# Nanobody mutations against a DUF4352 domain-containing protein

The target is a DUF4352 domain-containing protein from Pseudomonadota.

Target sequence: MTETGSAEGQVVEAVRSGDILTLKVRFKPIVPGKTEMVYSQITQNDYEDSFYVIAGNKKHLLLKDSNDKPLTNPKLVLKTSKDAPIAGAWQGKFPAPPKDITEVSLTIPGVETFDAIKITDR

Starting nanobody, numbered sequentially along its chain: QVQLVESGGGLVQAGGSLRLSCAASGFTLSDEPTHWYRQAPGKEREWVAAISSRSGRTHYADSVKGRFTISRDNAKNTVYLQMNSLKPEDTAVYYCNVVLITSSGGLEDYWGQGTQVTVSA

Predicted complex (target, then binder):
Amino acid sequence: MTETGSAEGQVVEAVRSGDILTLKVRFKPIVPGKTEMVYSQITQNDYEDSFYVIAGNKKHLLLKDSNDKPLTNPKLVLKTSKDAPIAGAWQGKFPAPPKDITEVSLTIPGVETFDAIKITDR
Amino acid sequence: QVQLVESGGGLVQAGGSLRLSCAASGFTLSDEPTHWYRQAPGKEREWVAAISSRSGRTHYADSVKGRFTISRDNAKNTVYLQMNSLKPEDTAVYYCNVVLITSSGGLEDYWGQGTQVTVSA
């Protein structure tokens, strides 16, 4: 559920390959005809405090590219419609947890935490 | 197979009540947001109500707030729409709807066949 309640996210992919865990979320409309800006940018505080995976007892932050940009959507805007099944999409890349960790939680700003996400190994 | 079957429609006098049911099979309703829509003859389909997955938070169109209540019975895998204080303008075919993830990872709408509600003056 997003903060305003216009949409609900569902994790559609949680894949560990090598040193990378890739998470993908699709947002389903709840209240049609809304535009919700979930976040407009990623500040350093947002990066540290609002984007993370919990794996076991460890917190993992988003991976960054060579330009120090987090590997995720730089902003997230959702648009709900009575005529479309999708309001938006999000993805992010994190350090892969140890292989004995089979479930994680995901937190992103303005969205209720996703718990009990089962990892697929590839 | 994913299937949604609406029931409980009928003819009722203005001011009366009806309870619609949407029975689901082939998936677990509590894992998915569920919607009621309605469509009157010659009009576009109109959103009526939604219930979120797991938390069960409810949302309503302004035209039905205070009169309609959406609820879910997880044991019966069924969503309900309690319609009170019915008005002639509530006359429509009522559909339940879910959006599911396909095997290819996309999202697809699923609809029931609908149930007719007719409210006489």

All structures and binding effects described here are computed predictions, not experimental measurements.

## CDR3 beside target Pro85

Round 1 mutates binder leucine 107 to arginine. The leucine rests against target Arg26, Lys28, Pro85 and Ile86. Predicted binding strength for the variant is far lower than for the starting design, which remains the incumbent, the best design so far. No reliable pose emerges, plausibly because the target's Arg26 and Lys28 repel another positive charge.

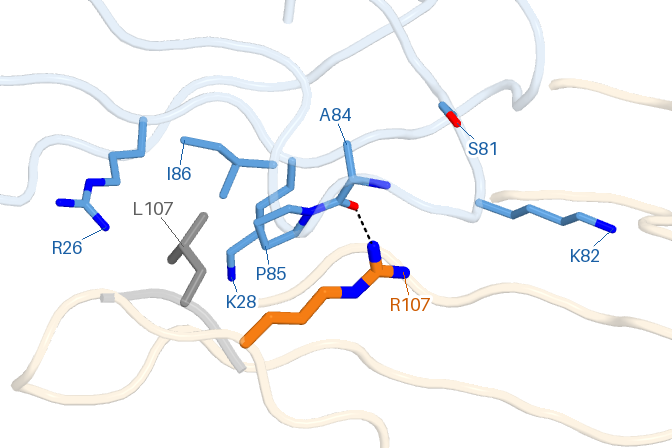
Leucine 107 to arginine near target Arg26, Lys28, Pro85 and Ile86, with the old side chain gray, the new one orange and target residues blue. Dashes in these pictures mark polar contacts in a single prediction; the text follows the consensus of the predictions, so the two can differ.

## CDR2 around target Glu8

Round 2 changes binder serine 53 to alanine. The serine hydrogen-bonds to target Glu8 through both backbone and side chain. After the mutation, the modelled affinity is far lower. The new contacts are uncertain, but losing the hydroxyl that engages Glu8 is a likely cause.

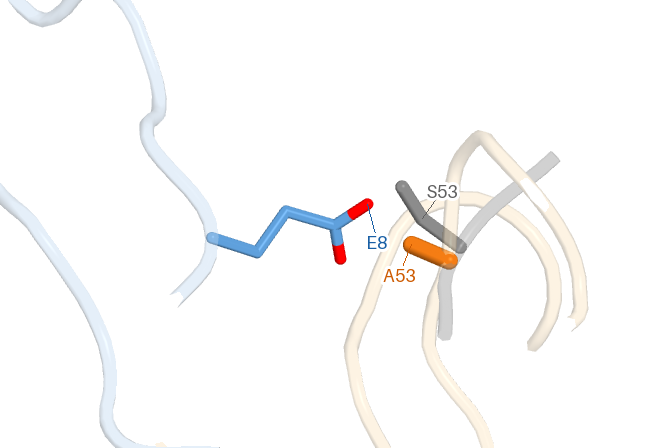
Serine 53 to alanine beside target Glu8.

Round 3 tries serine 53 to asparagine at the same contact with target Glu8. This sharply lowers predicted affinity and leaves the binding mode unresolved. Asparagine can also donate hydrogen bonds, so the site probably depends on serine's short reach as well as its polarity.

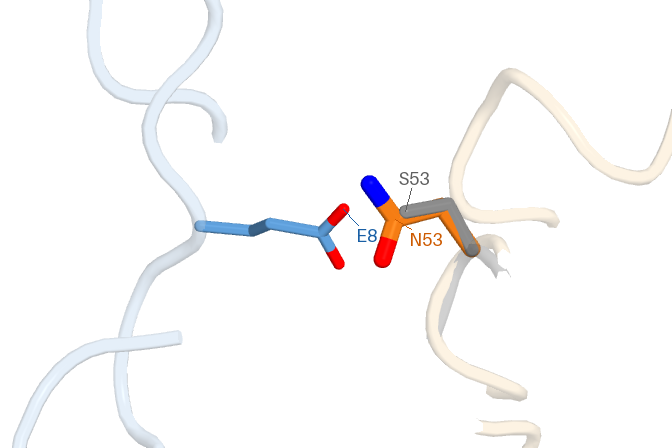
Serine 53 to asparagine, laid onto the earlier design's pose beside target Glu8.

Round 4 combines serine 52 to asparagine with leucine 100 to tyrosine in CDR3. Binder Ser52 only grazes target Met1, Glu8 and Ile30, while Leu100 brushes target Lys28. Computed binding seems weaker than for the incumbent. Without a dependable pose, the contacts offer no explanation, and neither mutation can be singled out.

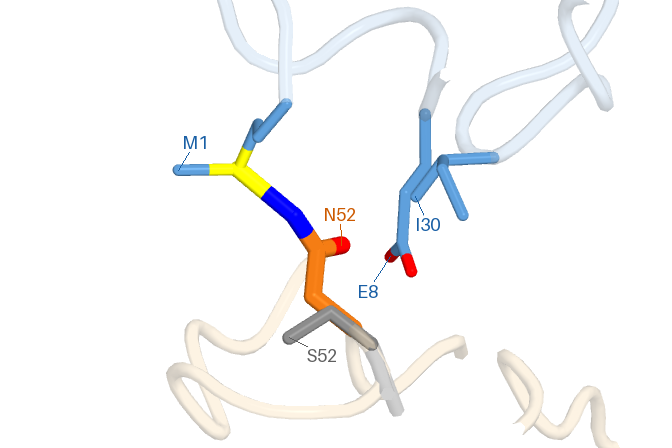
Serine 52 to asparagine with target Met1, Glu8 and Ile30.

## CDR1 against target Lys28 and Ile30

Round 5 mutates binder proline 33 to valine. The proline ring nestles against target Glu8, Lys28 and Ile30. After this change, the expected affinity is much lower. The variant cannot be placed with confidence. Since valine is nonpolar and similar in size, the ring's shape or its restraint on the backbone may be what matters.

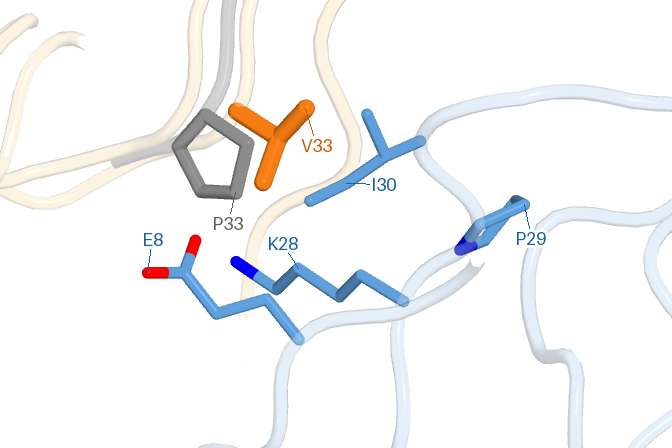
Proline 33 to valine among target Glu8, Lys28, Pro29 and Ile30.

Round 6 changes proline 33 to isoleucine, offering the same three target residues a larger side chain. The mutation greatly reduces modelled affinity, again without a trustworthy pose. Extra hydrophobic surface apparently cannot stand in for the ring.

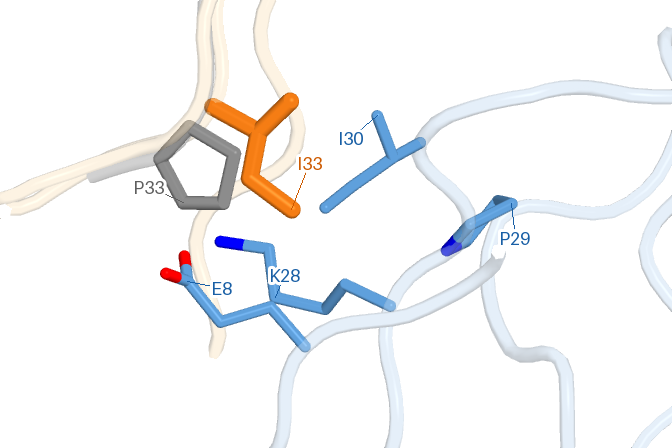
Proline 33 to isoleucine among target Glu8, Lys28, Pro29 and Ile30.

## CDR2 near the target's N-terminus

Round 7 pairs serine 53 to aspartate with arginine 57 to histidine. Binder Ser53 bonds to target Glu8, while Arg57 makes only glancing contact with target Glu112. Predicted binding strength falls far below the incumbent's. The geometry is uncertain; repulsion between the aspartate and Glu8 is plausible, although the two mutations are not separated.

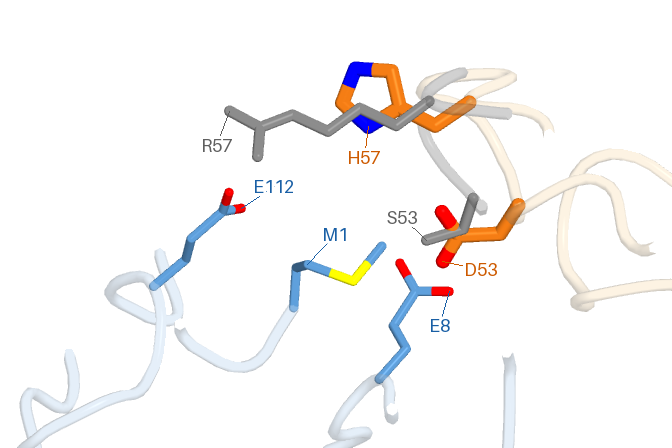
Serine 53 to aspartate and arginine 57 to histidine, with target Met1, Glu8 and Glu112.

Round 8 introduces serine 52 to tryptophan and, in CDR3, valine 99 to tryptophan. Binder Ser52 skims target Met1, Glu8 and Ile30; Val99 lies against target Lys28 and Pro85 and forms a backbone hydrogen bond to Lys28. After both mutations, the computed affinity is far lower. No convincing complex results, perhaps because one or both indole rings crowd the interface.

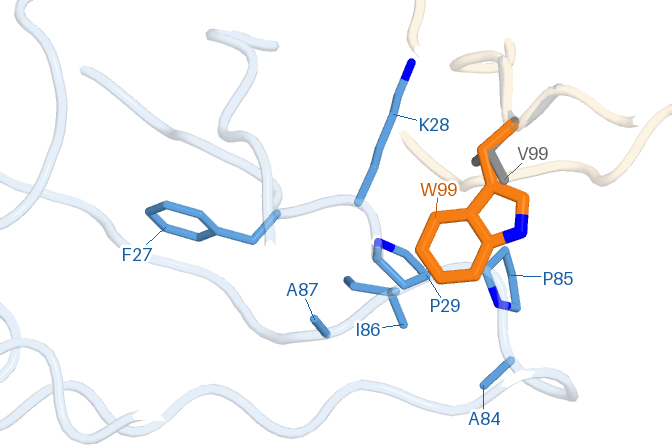
Valine 99 to tryptophan, laid onto the earlier design's pose near target Lys28, Pro29 and Pro85.

Round 9 mutates serine 52 to histidine alone, at that light contact with target Met1, Glu8 and Ile30. This raises predicted affinity, and the variant becomes the incumbent. His52 packs against target Met1, Gly5 and Ile30 and hydrogen-bonds to Glu8 and the Gly5 backbone. Its ring appears to fill space that serine leaves open while reaching polar partners. Elsewhere, binder Asp31 and Glu32 gain hydrogen bonds to target Gln10, and binder Arg57 settles against target Met1.

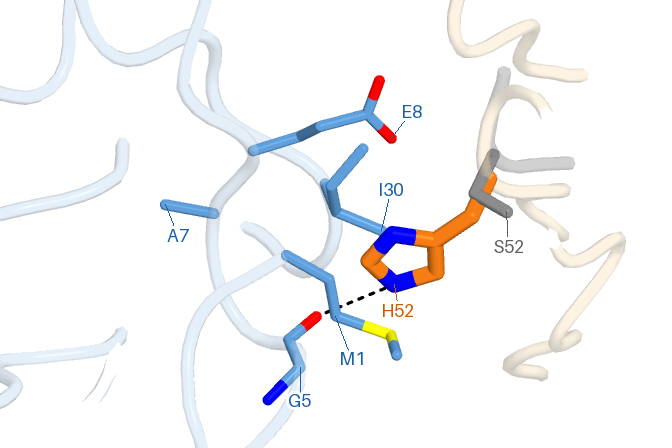
Serine 52 to histidine with target Met1, Gly5, Ala7, Glu8 and Ile30.

## The loops along the target's strands

Round 10 combines serine 53 to aspartate with leucine 107 to asparagine. The serine bonds to target Glu8, and the leucine covers target Arg26, Lys28, Pro85 and Ile86. Modelled binding seems far weaker than for the incumbent. No reliable contacts can be assigned. Charge repulsion at position 53 and lost nonpolar packing at 107 could each contribute.

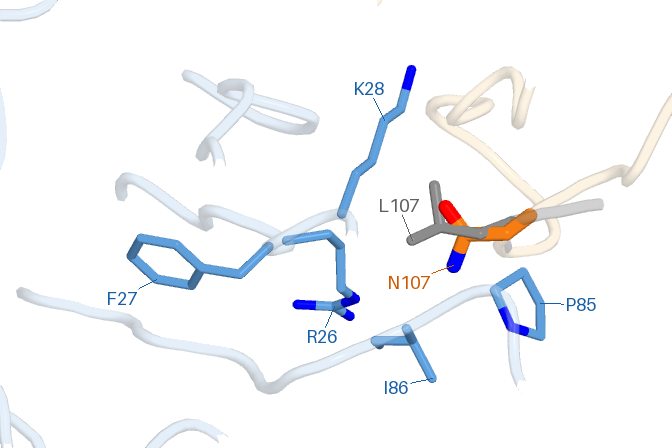
Leucine 107 to asparagine, laid onto the earlier design's pose near target Arg26, Lys28, Pro85 and Ile86.

Round 11 changes aspartate 31 to tyrosine in CDR1 and glutamate 108 to isoleucine in CDR3. Binder Asp31 has a backbone hydrogen bond to target Gln10, and Glu108 scarcely reaches target Pro85. After these mutations, the predicted affinity is lower. Neither new residue holds a steady target contact. Binder Glu32 loses Gln10, Val99 loses its packing against Lys28, and Leu107 loses Arg26. These losses apparently outweigh new packing of binder Ile101 against target Lys28 and a backbone hydrogen bond from binder Gly105 to target Arg26.

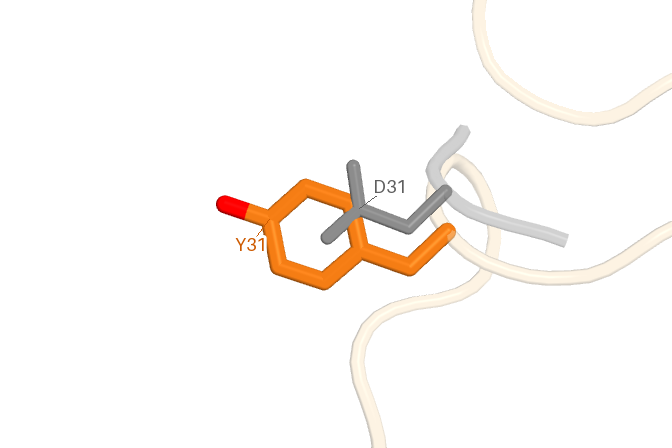
Aspartate 31 to tyrosine, with no target residue close enough to be drawn.

Round 12 pairs glutamate 32 to arginine in CDR1 with histidine 59 to tyrosine in CDR2. Binder Glu32 forms a salt bridge with target Lys28 and a hydrogen bond with Gln10. Binder His59 bonds to the target's Gly5 backbone and contacts Gly5, Ile30 and Val31. The pair steeply lowers expected affinity, and the pose is unresolved. Reversing the charge opposite Lys28 is a plausible cause, though the larger tyrosine may also fit poorly.

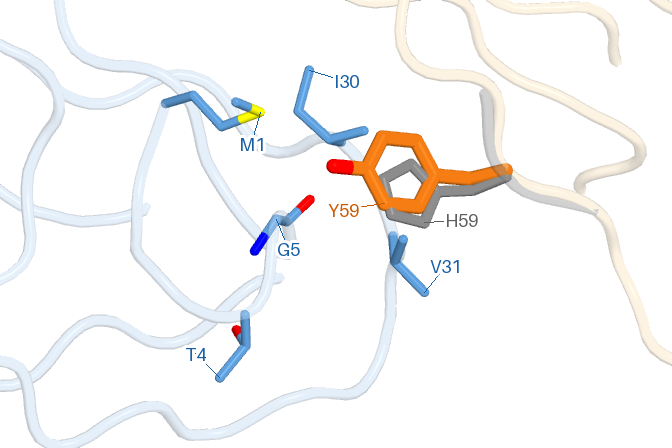
Histidine 59 to tyrosine, laid onto the earlier design's pose near target Gly5, Ile30 and Val31.

Round 13 mutates binder alanine 50 to tryptophan in CDR2, where the alanine touches target Ile30. Computed binding strength is far below the incumbent's. The variant has no well-defined placement, which suggests that a spot suited to a methyl group has little room for an indole.

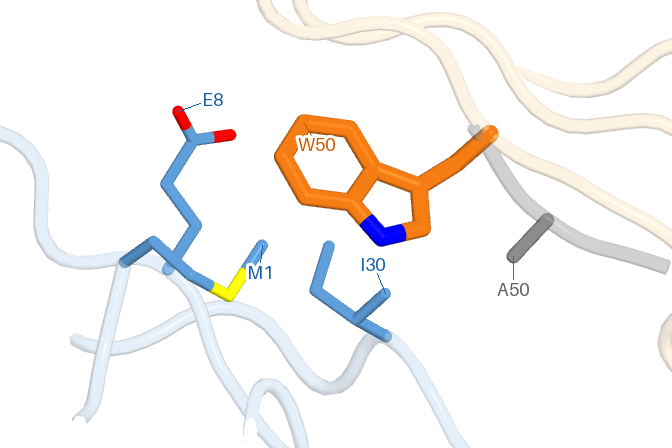
Alanine 50 to tryptophan with target Met1, Glu8 and Ile30.

## CDR3 over target Lys28

Round 14 changes binder valine 99 to glutamate. The valine contacts target Lys28 and Pro85 and bonds to Lys28 through its backbone. After the mutation, the modelled affinity is far lower. Glu99 keeps the backbone bond and shifts its packing to target Pro29, but forms no salt bridge with Lys28. Binder Asp31 and Glu32 lose their bonds to target Gln10, and Leu107 loses target Arg26. Partly burying an unpaired charge may unsettle the interface.

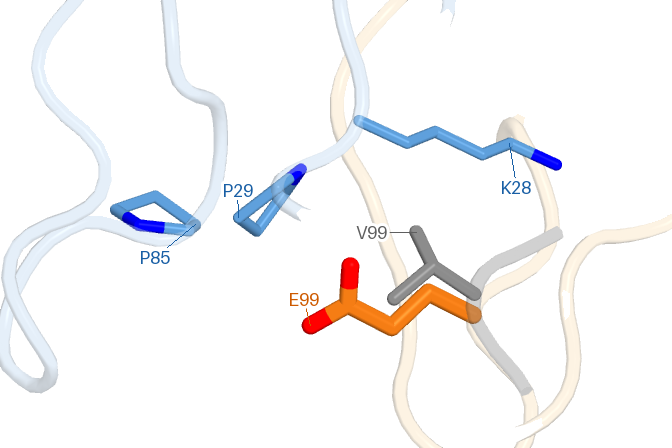
Valine 99 to glutamate beside target Lys28, Pro29 and Pro85.

Round 15 combines valine 99 to leucine with isoleucine 101 to tryptophan. The valine sits against target Lys28 and Pro85, and the isoleucine against target Gln10 and Val12. Together the mutations raise predicted affinity, and both join His52 in the incumbent.

Leu99 retains the backbone bond to Lys28 and rests on target Pro29. Trp101 hydrogen-bonds to Gln10 and spreads across target Val12, Arg26, Phe27, Lys28 and Ile86. Binder Arg57 gains a bond to the target's Glu3 backbone, while His59 loses target Ile30 and Leu107 loses target Arg26 and Pro85. A broad indole plausibly suits this patch of nonpolar groups and long basic side chains, but neither mutation is tested alone.

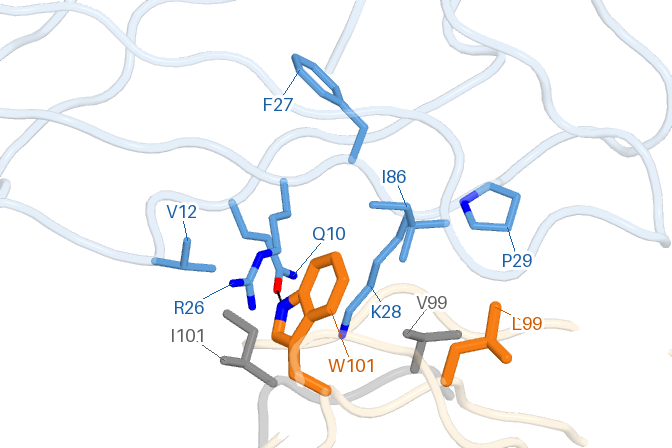
Isoleucine 101 to tryptophan and valine 99 to leucine, with target Gln10, Val12, Arg26, Lys28, Pro29 and Ile86.

## CDR1 beside target Gln10

Round 16 makes the mutations aspartate 31 to serine and proline 33 to valine. Binder Asp31 bonds through its backbone to target Gln10, and Pro33 meets target Glu8, Lys28 and Ile30. Predicted binding seems far weaker than for the incumbent, and no dependable pose is found. Because the valine alone has a similar effect in round 5, it is the likelier cause; the serine's contribution is unknown.

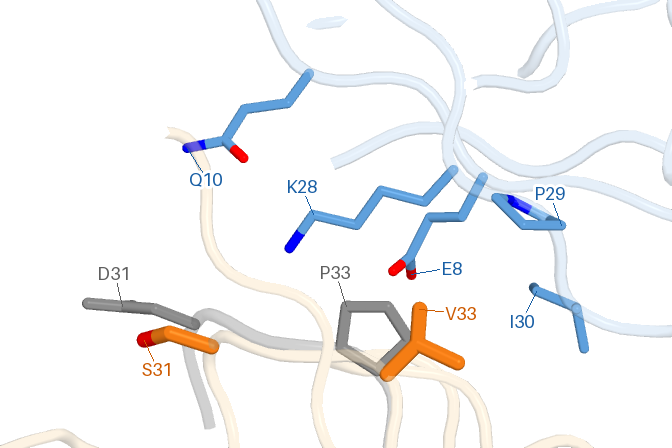
Proline 33 to valine and aspartate 31 to serine, with target Glu8, Gln10, Lys28 and Ile30.

## CDR2 beside target Glu112

Round 17 pairs serine 55 to asparagine with aspartate 109 to alanine in CDR3. Binder Ser55 only brushes target Met1 and Glu112, and Asp109 has no lasting target contact. After the mutations, the computed affinity is higher, and both are kept. Asn55 lies against Met1 and hydrogen-bonds to Glu112, probably helped by its longer reach. Ala109 still makes no steady contact, although an indirect effect of removing the charge cannot be excluded.

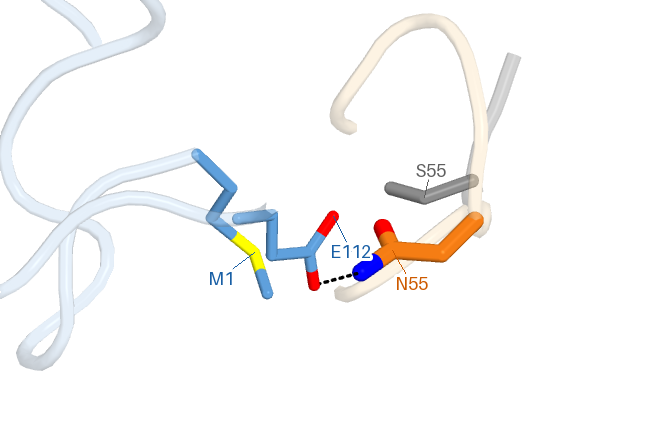
Serine 55 to asparagine with target Met1 and Glu112.

## The whole interface

The best design overall comes from round 17. It carries serine 52 to histidine, serine 55 to asparagine, valine 99 to leucine, isoleucine 101 to tryptophan and aspartate 109 to alanine. It is predicted to bind far better than the starting nanobody, with a confidently modelled interface.

Final sequence: QVQLVESGGGLVQAGGSLRLSCAASGFTLSDEPTHWYRQAPGKEREWVAAIHSRNGRTHYADSVKGRFTISRDNAKNTVYLQMNSLKPEDTAVYYCNVLLWTSSGGLEAYWGQGTQVTVSA

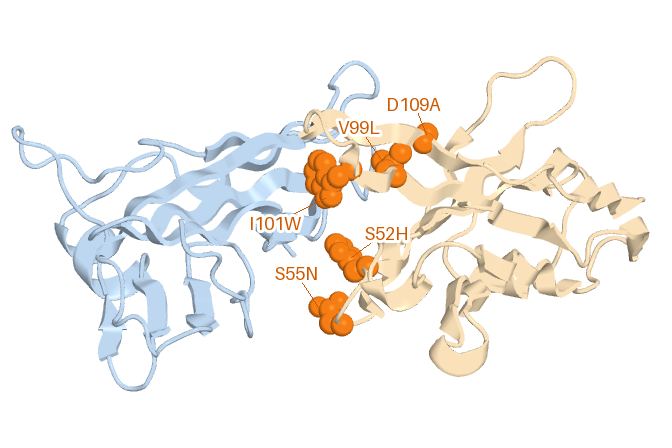
The final complex, with the target pale blue, the binder pale orange and side chains that differ from the start as orange spheres.

Around the target's N-terminus, the predictions favor hydrogen-bonding side chains of well-matched length in CDR2: serine at 53 for target Glu8, histidine at 52 for Glu8 and the Gly5 backbone, and probably asparagine at 55 for Glu112. Beside target Ile30, they favor proline at binder position 33 and alanine over tryptophan at 50.

Around target Lys28, the favored arrangement is an acidic Glu32 with largely nonpolar CDR3 residues: Leu99 and Trp101, supported as a pair, and Leu107. Binder His35, Glu44 and Trp47 also hold target Ile30, Lys82 and the Val31–Pro32 segment, respectively, although no round varies them.

The predictions argue against replacing binder Pro33 or Ser53, adding large bulk at 50, or placing glutamate at 99 or arginine at 107. On weaker evidence from paired mutations, they also disfavor a positive charge at 32 and tryptophans at 52 and 99. Overall, they favor preserving the close-fitting contacts and enlarging side chains where the added atoms can both pack and hydrogen-bond.